# Nanobody replacements against a universal stress protein

The target was a universal stress protein from Gammaproteobacteria.

Target sequence: MSESDDLPPLLLCLDLEAGSRELACEAARYAARCHMPVRVVHVLQSPLDRRDRAGRLERLQALCHKLLPEVPETHIHLEEGVPEECIVAVAEHYSTGPILLGRRRRQTVERIYVGSTTSAVISLAQRPVLVIPLPVDHP

Starting nanobody (VHH), numbered sequentially along the chain: DVQLQASGGGSVQAGGSLRLSCVASQNILSFYGMGWYRQVPGSQRERVALIIGDLIKYAGSVEGRFTISRDNAKNSIYLQMNNLKPEDSAVYYCRAYKGRDYWGQGTQVTVSS

The predicted pose of the binder on its target:
């Protein structure tokens, strides 16, 4: 009953590539407006990324400390596996609210493209998925 | 350390059934998710079925024929495979996920026409 005051957290999915800071800022604004907690997930997919787990965790924590200071360390998830499966597994395990993903626009194409992870999460998830367009880096 | 033991494979004629079992070395409720994958030599491992909390998903090629289930008391997941086809022949692996990937050793399923 008192649990009705705890809103499900927004699940922010970061790849730690270009646009991740912008996505974290959008997540912070959305969560503030909706009075939601935030959980953060980053997935180590490749064997090379997994070998640098400590470095990836440090970068993830630094980004969250700077841009999401209210997110406790226990809500920052570094996972190994297939990205869409890890994301949905975290969402289900913690009964999160919407899953928030970034989408990068290609500056030379006329059509909007949805990346493979985003498409797979939409197909697999049973909760709202928010896809945020991110700026394209200029050469 | 997490260990997964898959069993139940074998040879069967097309149209037959098999039930695969995967026993985990620890309480499966502690995993974020579990699933079954299969691999034919020379191909990538493909997802067959997932169970993540109450969410269950199947590959399109097996939907309606395969059923994934869980028995928490036995720390096990199962894959009931009905109406088997030769294209289902593969090594089947169970997977568990909790921050890291854990894979079983695999069990061979062979379906003859």
């Amino acid at each position: 009953m008192s649990e009705s005051d705890d809103l499900p957290p927004l699940l922010l999915c970061l790849d730690l590539e270009a646009g991740s800071r912008e996505l974290a800022c959008e997540a912070a604004r959305y969560a503030a407006r909706c009075h939601m907690p935030v959980r953060v997930v980053h997935v180590l997919q490749s064997p090379l990324d997994r070998r640098d787990r400590a470095g990836r965790l440090e970068r993830l924590q630094a980004l969250c400390h700077k841009l999401l200071p209210e997110v406790p360390e226990t809500h920052i998830h570094l996972e190994e596996g297939v990205p869409e499966e890890c994301i949905v597994a975290v969402a289900e395990h913690y009964s999160t609210g919407p899953i928030l993903l970034g989408r990068r626009r290609r500056q030379t194409v006329e059509r909007i493209y949805v990346g493979s992870t985003t498409s797979a999460v939409i197909s697999l998830a049973q909760r709202p998925v928010l896809v945020i367009p991110l700026p394209v880096d200029h050469p | 350390d997490v260990q997964l033991q898959a069993s139940g494979g074998g040879s069967v004629q097309a149209g037959g059934s098999l039930r695969l079992s995967c026993v985990a070395s620890q309480n499966i409720l502690s995993f974020y998710g579990m699933g079954w994958y299969r691999q034919v030599p020379g191909s990538q491992r493909e997802r067959v079925a997932l169970i993540i909390g109450d969410l269950i998903k199947y590959a399109g090629s097996v939907e309606g024929r395969f059923t994934i289930s869980r028995d928490n008391a036995k720390n096990s997941i199962y894959l009931q495979m009905n109406n088997l086809k030769p294209e289902d022949s593969a090594v089947y692996y169970c997977r568990a996920y909790k921050g890291r990937d854990y894979w079983g050793q695999g069990t061979q399923v062979t379906v003859s026409s």

All structures and effects below came from comparing computed models of the interface, and none was measured.

## Trial 1: L55I

L55, in the binder's CDR2, rested against Q126 in a target loop. With L55I, the predicted effect was positive, and the variant became the baseline. I55 kept the contact with Q126 and also reached the target's helical E92. Isoleucine branches closer to the backbone than leucine, which probably placed its nonpolar bulk where it could meet both side chains.

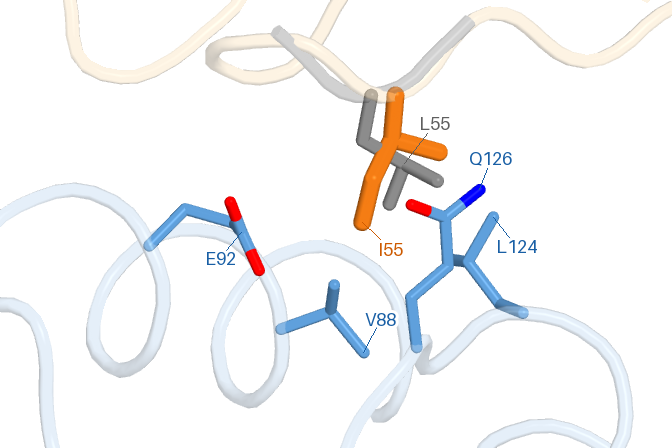
L55I, with the old side chain in gray, the new one in orange, and target residues V88, E92, L124 and Q126 in blue. Dashes in these pictures mark polar contacts in a single prediction; a bond that most other predictions lack is treated as absent in the text.

## Trial 2: Y32W

Y32W enlarged a CDR1 aromatic residue that, in the baseline, lay against target H93. The modelled interface improved, and the replacement was carried forward. W32 spread across target A89, V90, H93 and Y94 and formed a hydrogen bond to H93. Elsewhere, binder I52 gained contact with target E85, while the backbone of binder G99 lost a hydrogen bond to target E79. The broader indole ring likely covered this helical surface more fully.

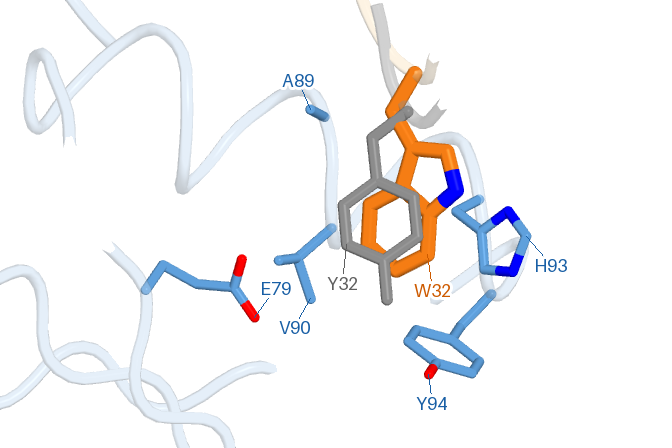
Y32W beside target residues E79, A89, V90, H93 and Y94.

## Trial 3: L50F

L50F put an aromatic ring in place of a CDR2 leucine that touched target E85 and L124. The variant was a much poorer predicted binder, so the baseline stood. F50 only grazed E85 and no longer met L124, and binder K57 lost its hydrogen bond to the backbone of target S123. The rigid ring may have been too bulky for the space that leucine filled.

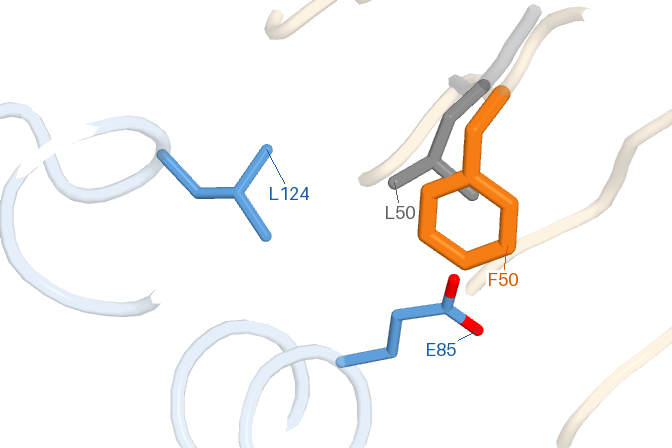
L50F with target residues E85 and L124.

## Trial 4: I28V and M34V

I28V and M34V shortened two CDR1 residues, neither of which was in regular contact with the target. Together they were predicted to be helpful, and both entered the baseline. The valines made no lasting contact either, but binder D101 now touched target G81, and binder R100 sat near the similarly charged target R50. These contacts did not clearly explain the gain. An indirect effect on loop shape was possible, and neither replacement could be credited alone.

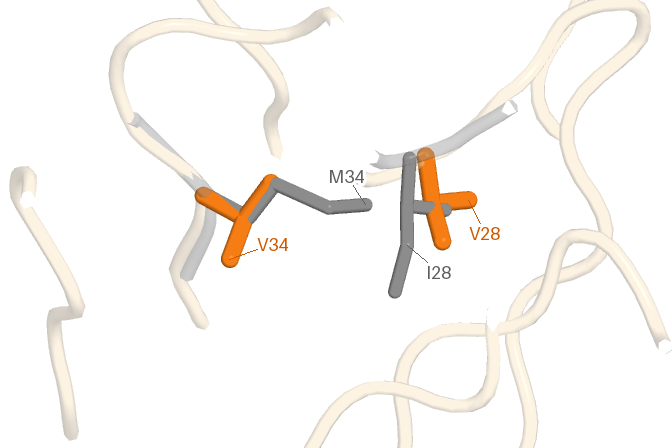
I28V and M34V, with no target residue close enough to be drawn.

## Trial 5: R100N

R100, in CDR3, lay along target E80 and close to the positive charge of target R50. The predicted effect of R100N was negative, and arginine stayed. N100 made only glancing contact with target R53 and E80. Any relief from charge repulsion seemed to be outweighed by losing a long, positive side chain beside the acidic E80.

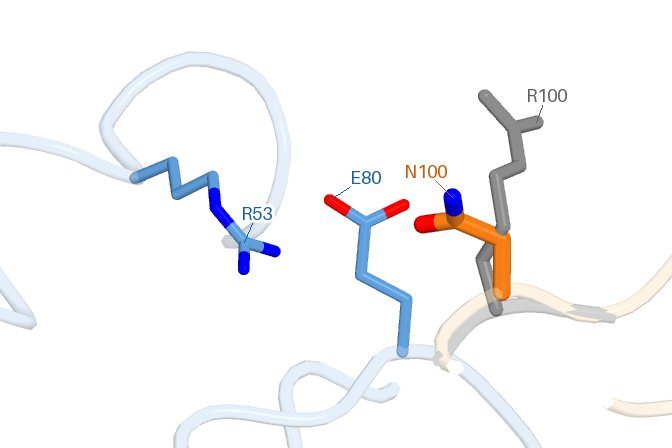
R100N near target residues R53 and E80.

## Trial 6: Y97K

Y97K replaced a CDR3 tyrosine that hydrogen-bonded to target E79 and pressed against E79, C86 and A89. The modelled interface deteriorated sharply, and the replacement was dropped.

K97 formed a salt bridge with E79 and a hydrogen bond to the backbone of target E80, and still touched C86 and A89. Binder W32 gained a hydrogen bond to target H93, which the current baseline lacked. However, binder G99 lost its backbone pairing with E80, binder D101 lost its salt bridge to target R50, and binder R100 was no longer near R50. The tyrosine ring probably held CDR3 in place in a way that a flexible lysine could not, even with a matching charge.

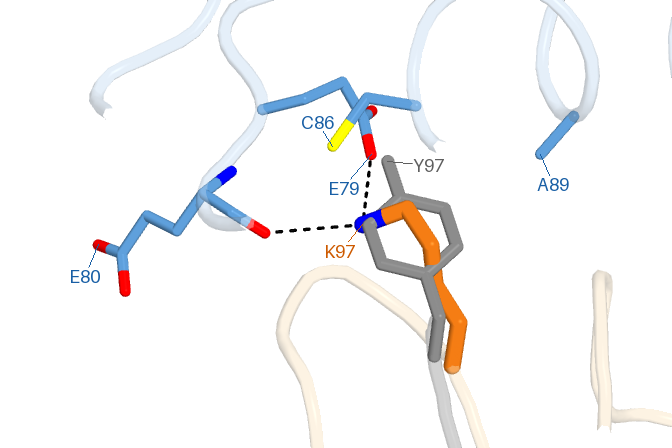
Y97K among target residues E79, E80, C86 and A89.

## Trial 7: L50K

L50K introduced a positive charge where the binder's leucine met target E85 and L124. The variant was expected to be a much weaker binder and was set aside. It could not be placed reliably on the target, so no new contacts could be read. Burying a charge beside the nonpolar L124 may have been costly, and E85 already had positive partners in binder R47 and R95.

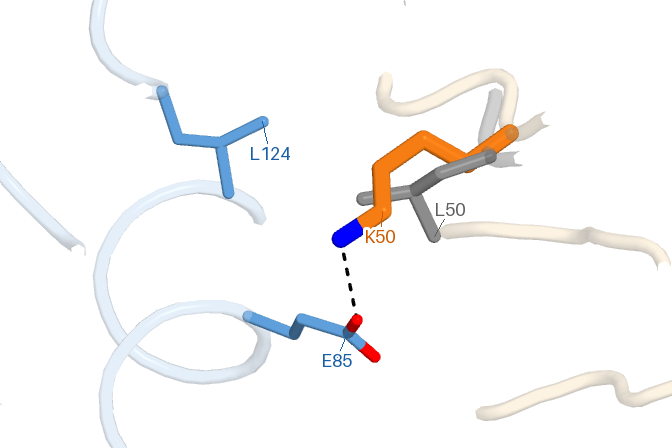
L50K shown with target residues E85 and L124.

## Trial 8: L50I

L50I moved the branch point of the same binder leucine, which lay against target E85 and L124. The replacement was predicted to be harmless but brought no clear gain, so L50 remained. I50 kept only the L124 contact. Binder I52 lost contact with target E92, and binder K57 lost its hydrogen bond to target S123. An aliphatic side chain of this size against L124 appeared sufficient, and the K57 bond seemed dispensable.

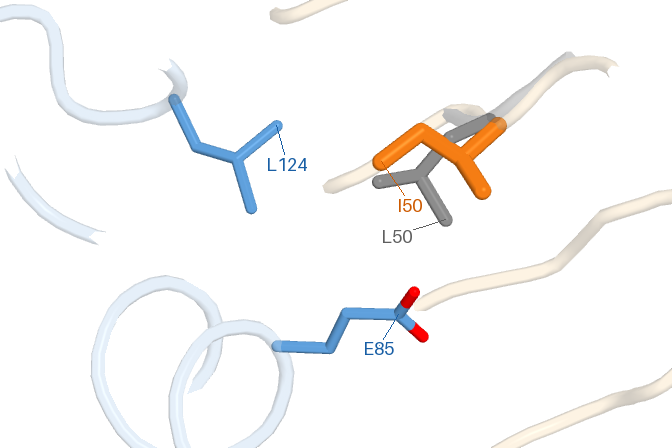
L50I next to target residues E85 and L124.

## Trial 9: R100P

R100P placed proline in CDR3, where arginine leaned on target E80 near target R50. The predicted effect was strongly negative, and the baseline was retained. P100 scarcely reached E80, and the neighbouring binder D101 lost its backbone hydrogen bond with the E80 backbone. Like asparagine, proline gave up the long side chain, and its constrained ring probably also disturbed the pairing between the two backbones.

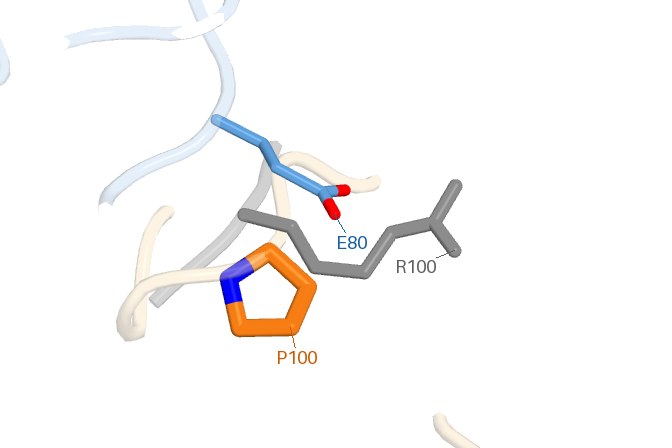
R100P beside target residue E80.

## Trial 10: W32Y and I55L

W32Y and I55L restored two starting residues of the binder. W32 had covered target A89, V90, H93 and Y94, while I55 had touched target E92 and Q126. The pair was predicted to be very harmful and was not kept. Y32 contacted only H93, whereas L55 retained both partners. Binder K57 lost its hydrogen bond to target S123, and binder R100 no longer sat near target R50. Reduced coverage of the helix was a plausible cause, although this trial could not separate the two replacements.

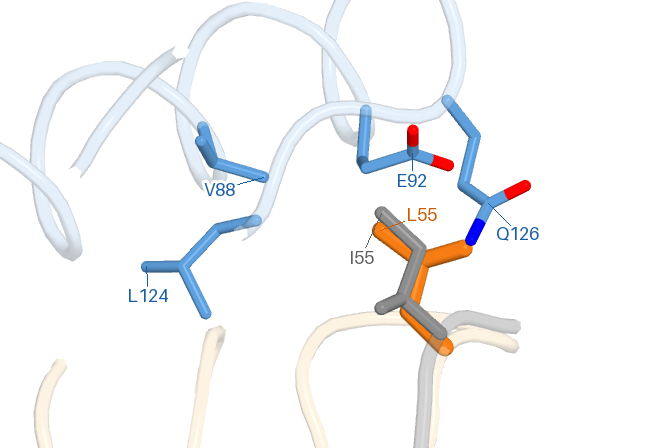
I55L with target residues V88, E92, L124 and Q126.

## Trial 11: I52P

I52P changed a CDR2 residue that nestled against E85, V88, A89 and E92 on the target helix. The result was a far poorer predicted binder, and I52 was retained. No dependable arrangement of the complex emerged. Proline may have distorted the CDR2 backbone while also removing nonpolar surface that faced the helix.

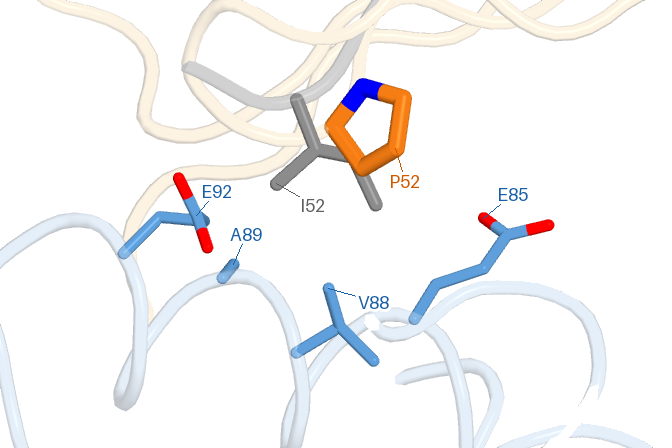
I52P, with the variant laid onto the earlier design's pose, beside target residues E85, V88, A89 and E92.

## Trial 12: I52F and R100K

I52F enlarged the binder residue lying against target E85, V88, A89 and E92, and R100K shortened the one touching target E80 near target R50. This variant was expected to be a far weaker binder, and neither replacement was adopted. Its position on the target was too uncertain to assign contacts. A phenyl ring could have crowded the helix, but a contribution from the lysine could not be excluded.

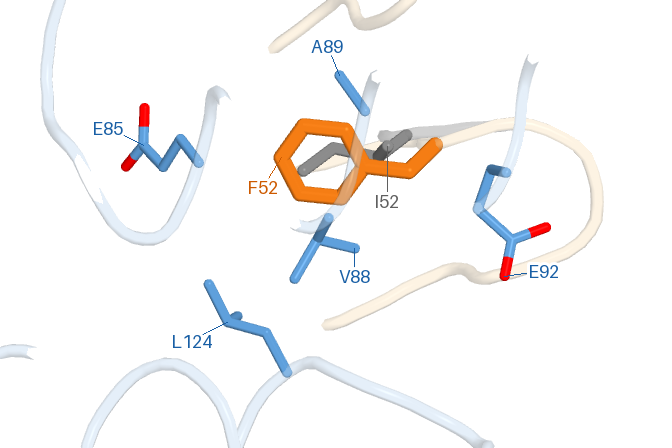
I52F among target residues E85, V88, A89, E92 and L124.

## Trial 13: I55N and R100K

I55N was paired with R100K. In the baseline, binder I55 met target E92 and Q126, and binder R100 lay on target E80 close to target R50. The modelled interface deteriorated, leaving the baseline unchanged. N55 hydrogen-bonded to E92 and still touched Q126, while K100 kept contact with E80 without approaching R50. Binder K57 lost its hydrogen bond to target S123. The new polar bond may have been a poor trade for nonpolar packing, though either replacement could have caused the decline.

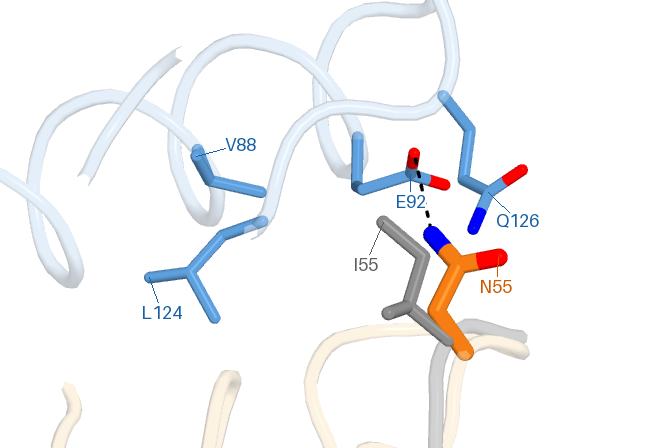
I55N near target residues V88, E92, L124 and Q126.

## Trial 14: W32F

W32F reduced the binder's ring system over target A89, V90, H93 and Y94. It was predicted to be harmful, so tryptophan stayed. F32 reached A89 and H93 but not V90 or Y94. This suggested that the size of the ring mattered as well as its aromatic character.

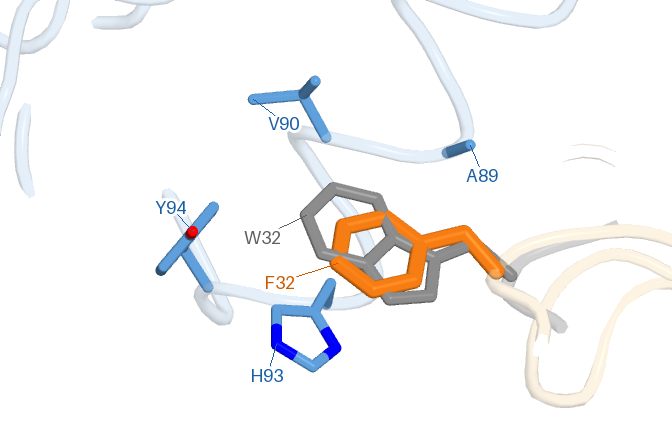
W32F against target residues A89, V90, H93 and Y94.

## Trial 15: I52V

I52V trimmed a carbon from the binder side chain that contacted target E85, V88, A89 and E92. The predicted effect was about neutral, and the baseline kept I52. V52 held on to V88 and A89 while losing both glutamates. The nonpolar pair therefore seemed to be the important part of this contact, and a small branched residue could still cover it.

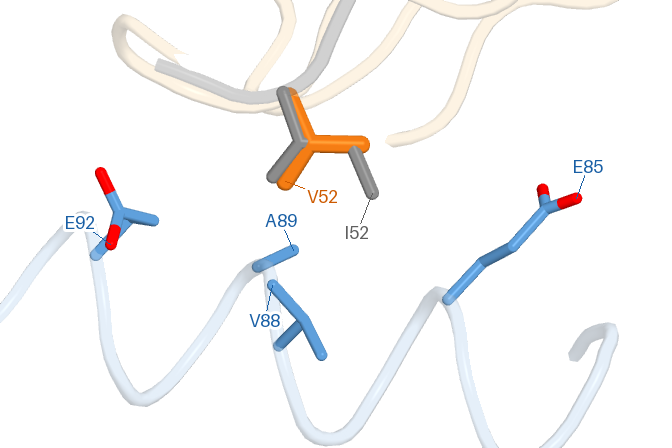
I52V with target residues E85, V88, A89 and E92.

## Trial 16: W32Y

W32Y, now on its own, replaced the binder tryptophan spanning target A89, V90, H93 and Y94. The variant was a poorer predicted binder and was not carried forward. Y32 touched only H93, and binder D101 lost contact with target G81. As with phenylalanine, the smaller ring likely left too much of the helix uncovered. The decline was milder than in trial 10, which suggested that I55L had added to the loss there despite keeping its contacts.

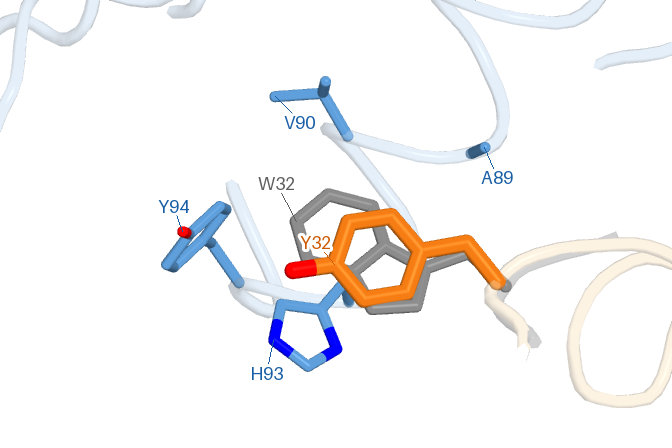
W32Y beside target residues A89, V90, H93 and Y94.

## Trial 17: L50D

L50D put a short acidic side chain where the binder's leucine rested on target E85 and L124. The predicted effect was strongly negative, and leucine was kept. The model gave no trustworthy placement of the nanobody. Aspartate would probably be repelled by E85 and offer little to L124. Together with L50K, this suggested that the site tolerated neither charge.

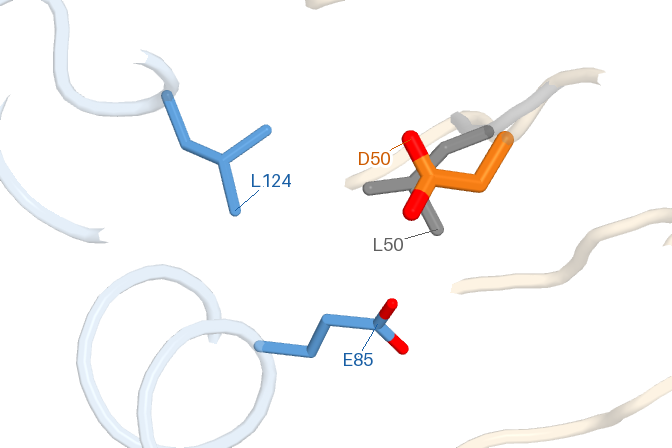
L50D, with the variant superimposed on the earlier design's pose, near target residues E85 and L124.

## The resulting design

The best design was the baseline established in trial 4, which carried I28V, Y32W, M34V and L55I. It was expected to be a much stronger binder than the starting nanobody, and its interface was modelled with confidence.

Final sequence: DVQLQASGGGSVQAGGSLRLSCVASQNVLSFWGVGWYRQVPGSQRERVALIIGDIIKYAGSVEGRFTISRDNAKNSIYLQMNNLKPEDSAVYYCRAYKGRDYWGQGTQVTVSS

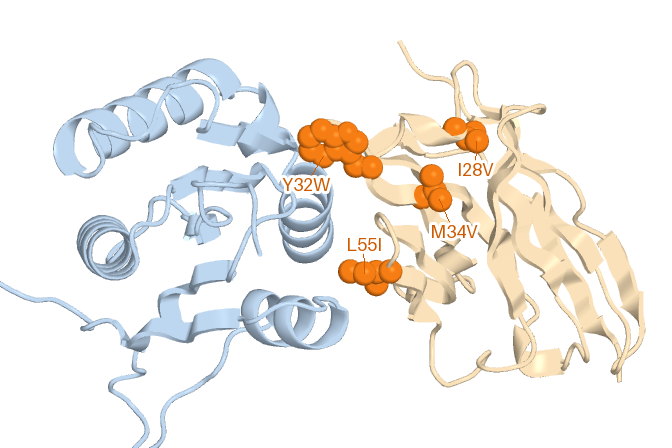
The whole final complex, with the target in pale blue, the binder in pale orange, and side chains that differ from the start as orange spheres.

## What this target wants from a binder

The predictions favored nonpolar side chains that fitted the target's helical surface closely. At binder position 32, tryptophan covered target A89, V90, H93 and Y94 better than the smaller aromatic rings. Position 50 suited leucine or isoleucine against target L124, position 52 suited isoleucine or valine against target V88 and A89, and position 55 did best with isoleucine beside target E92 and Q126. Valines at 28 and 34 were favored as a pair, for reasons that remained unclear.

The favored models also matched the target's charges. Binder Y37, R47 and R95 engaged target E85, R47 also paired with target E84, and binder D101 paired with target R50, although these binder positions were never varied. In CDR3, the predictions preferred tyrosine at 97 and arginine at 100, with binder G99 and D101 bonded to the backbone of target E80.

The predictions argued against a charge or an aromatic ring at binder position 50, proline at 52 or 100, asparagine at 100, and lysine at 97. Phenylalanine at 52 and asparagine at 55 were also suspect, but each was tried only alongside R100K. Although this site was rich in glutamates, the models favored keeping close packing and backbone pairing over adding a lysine beside them.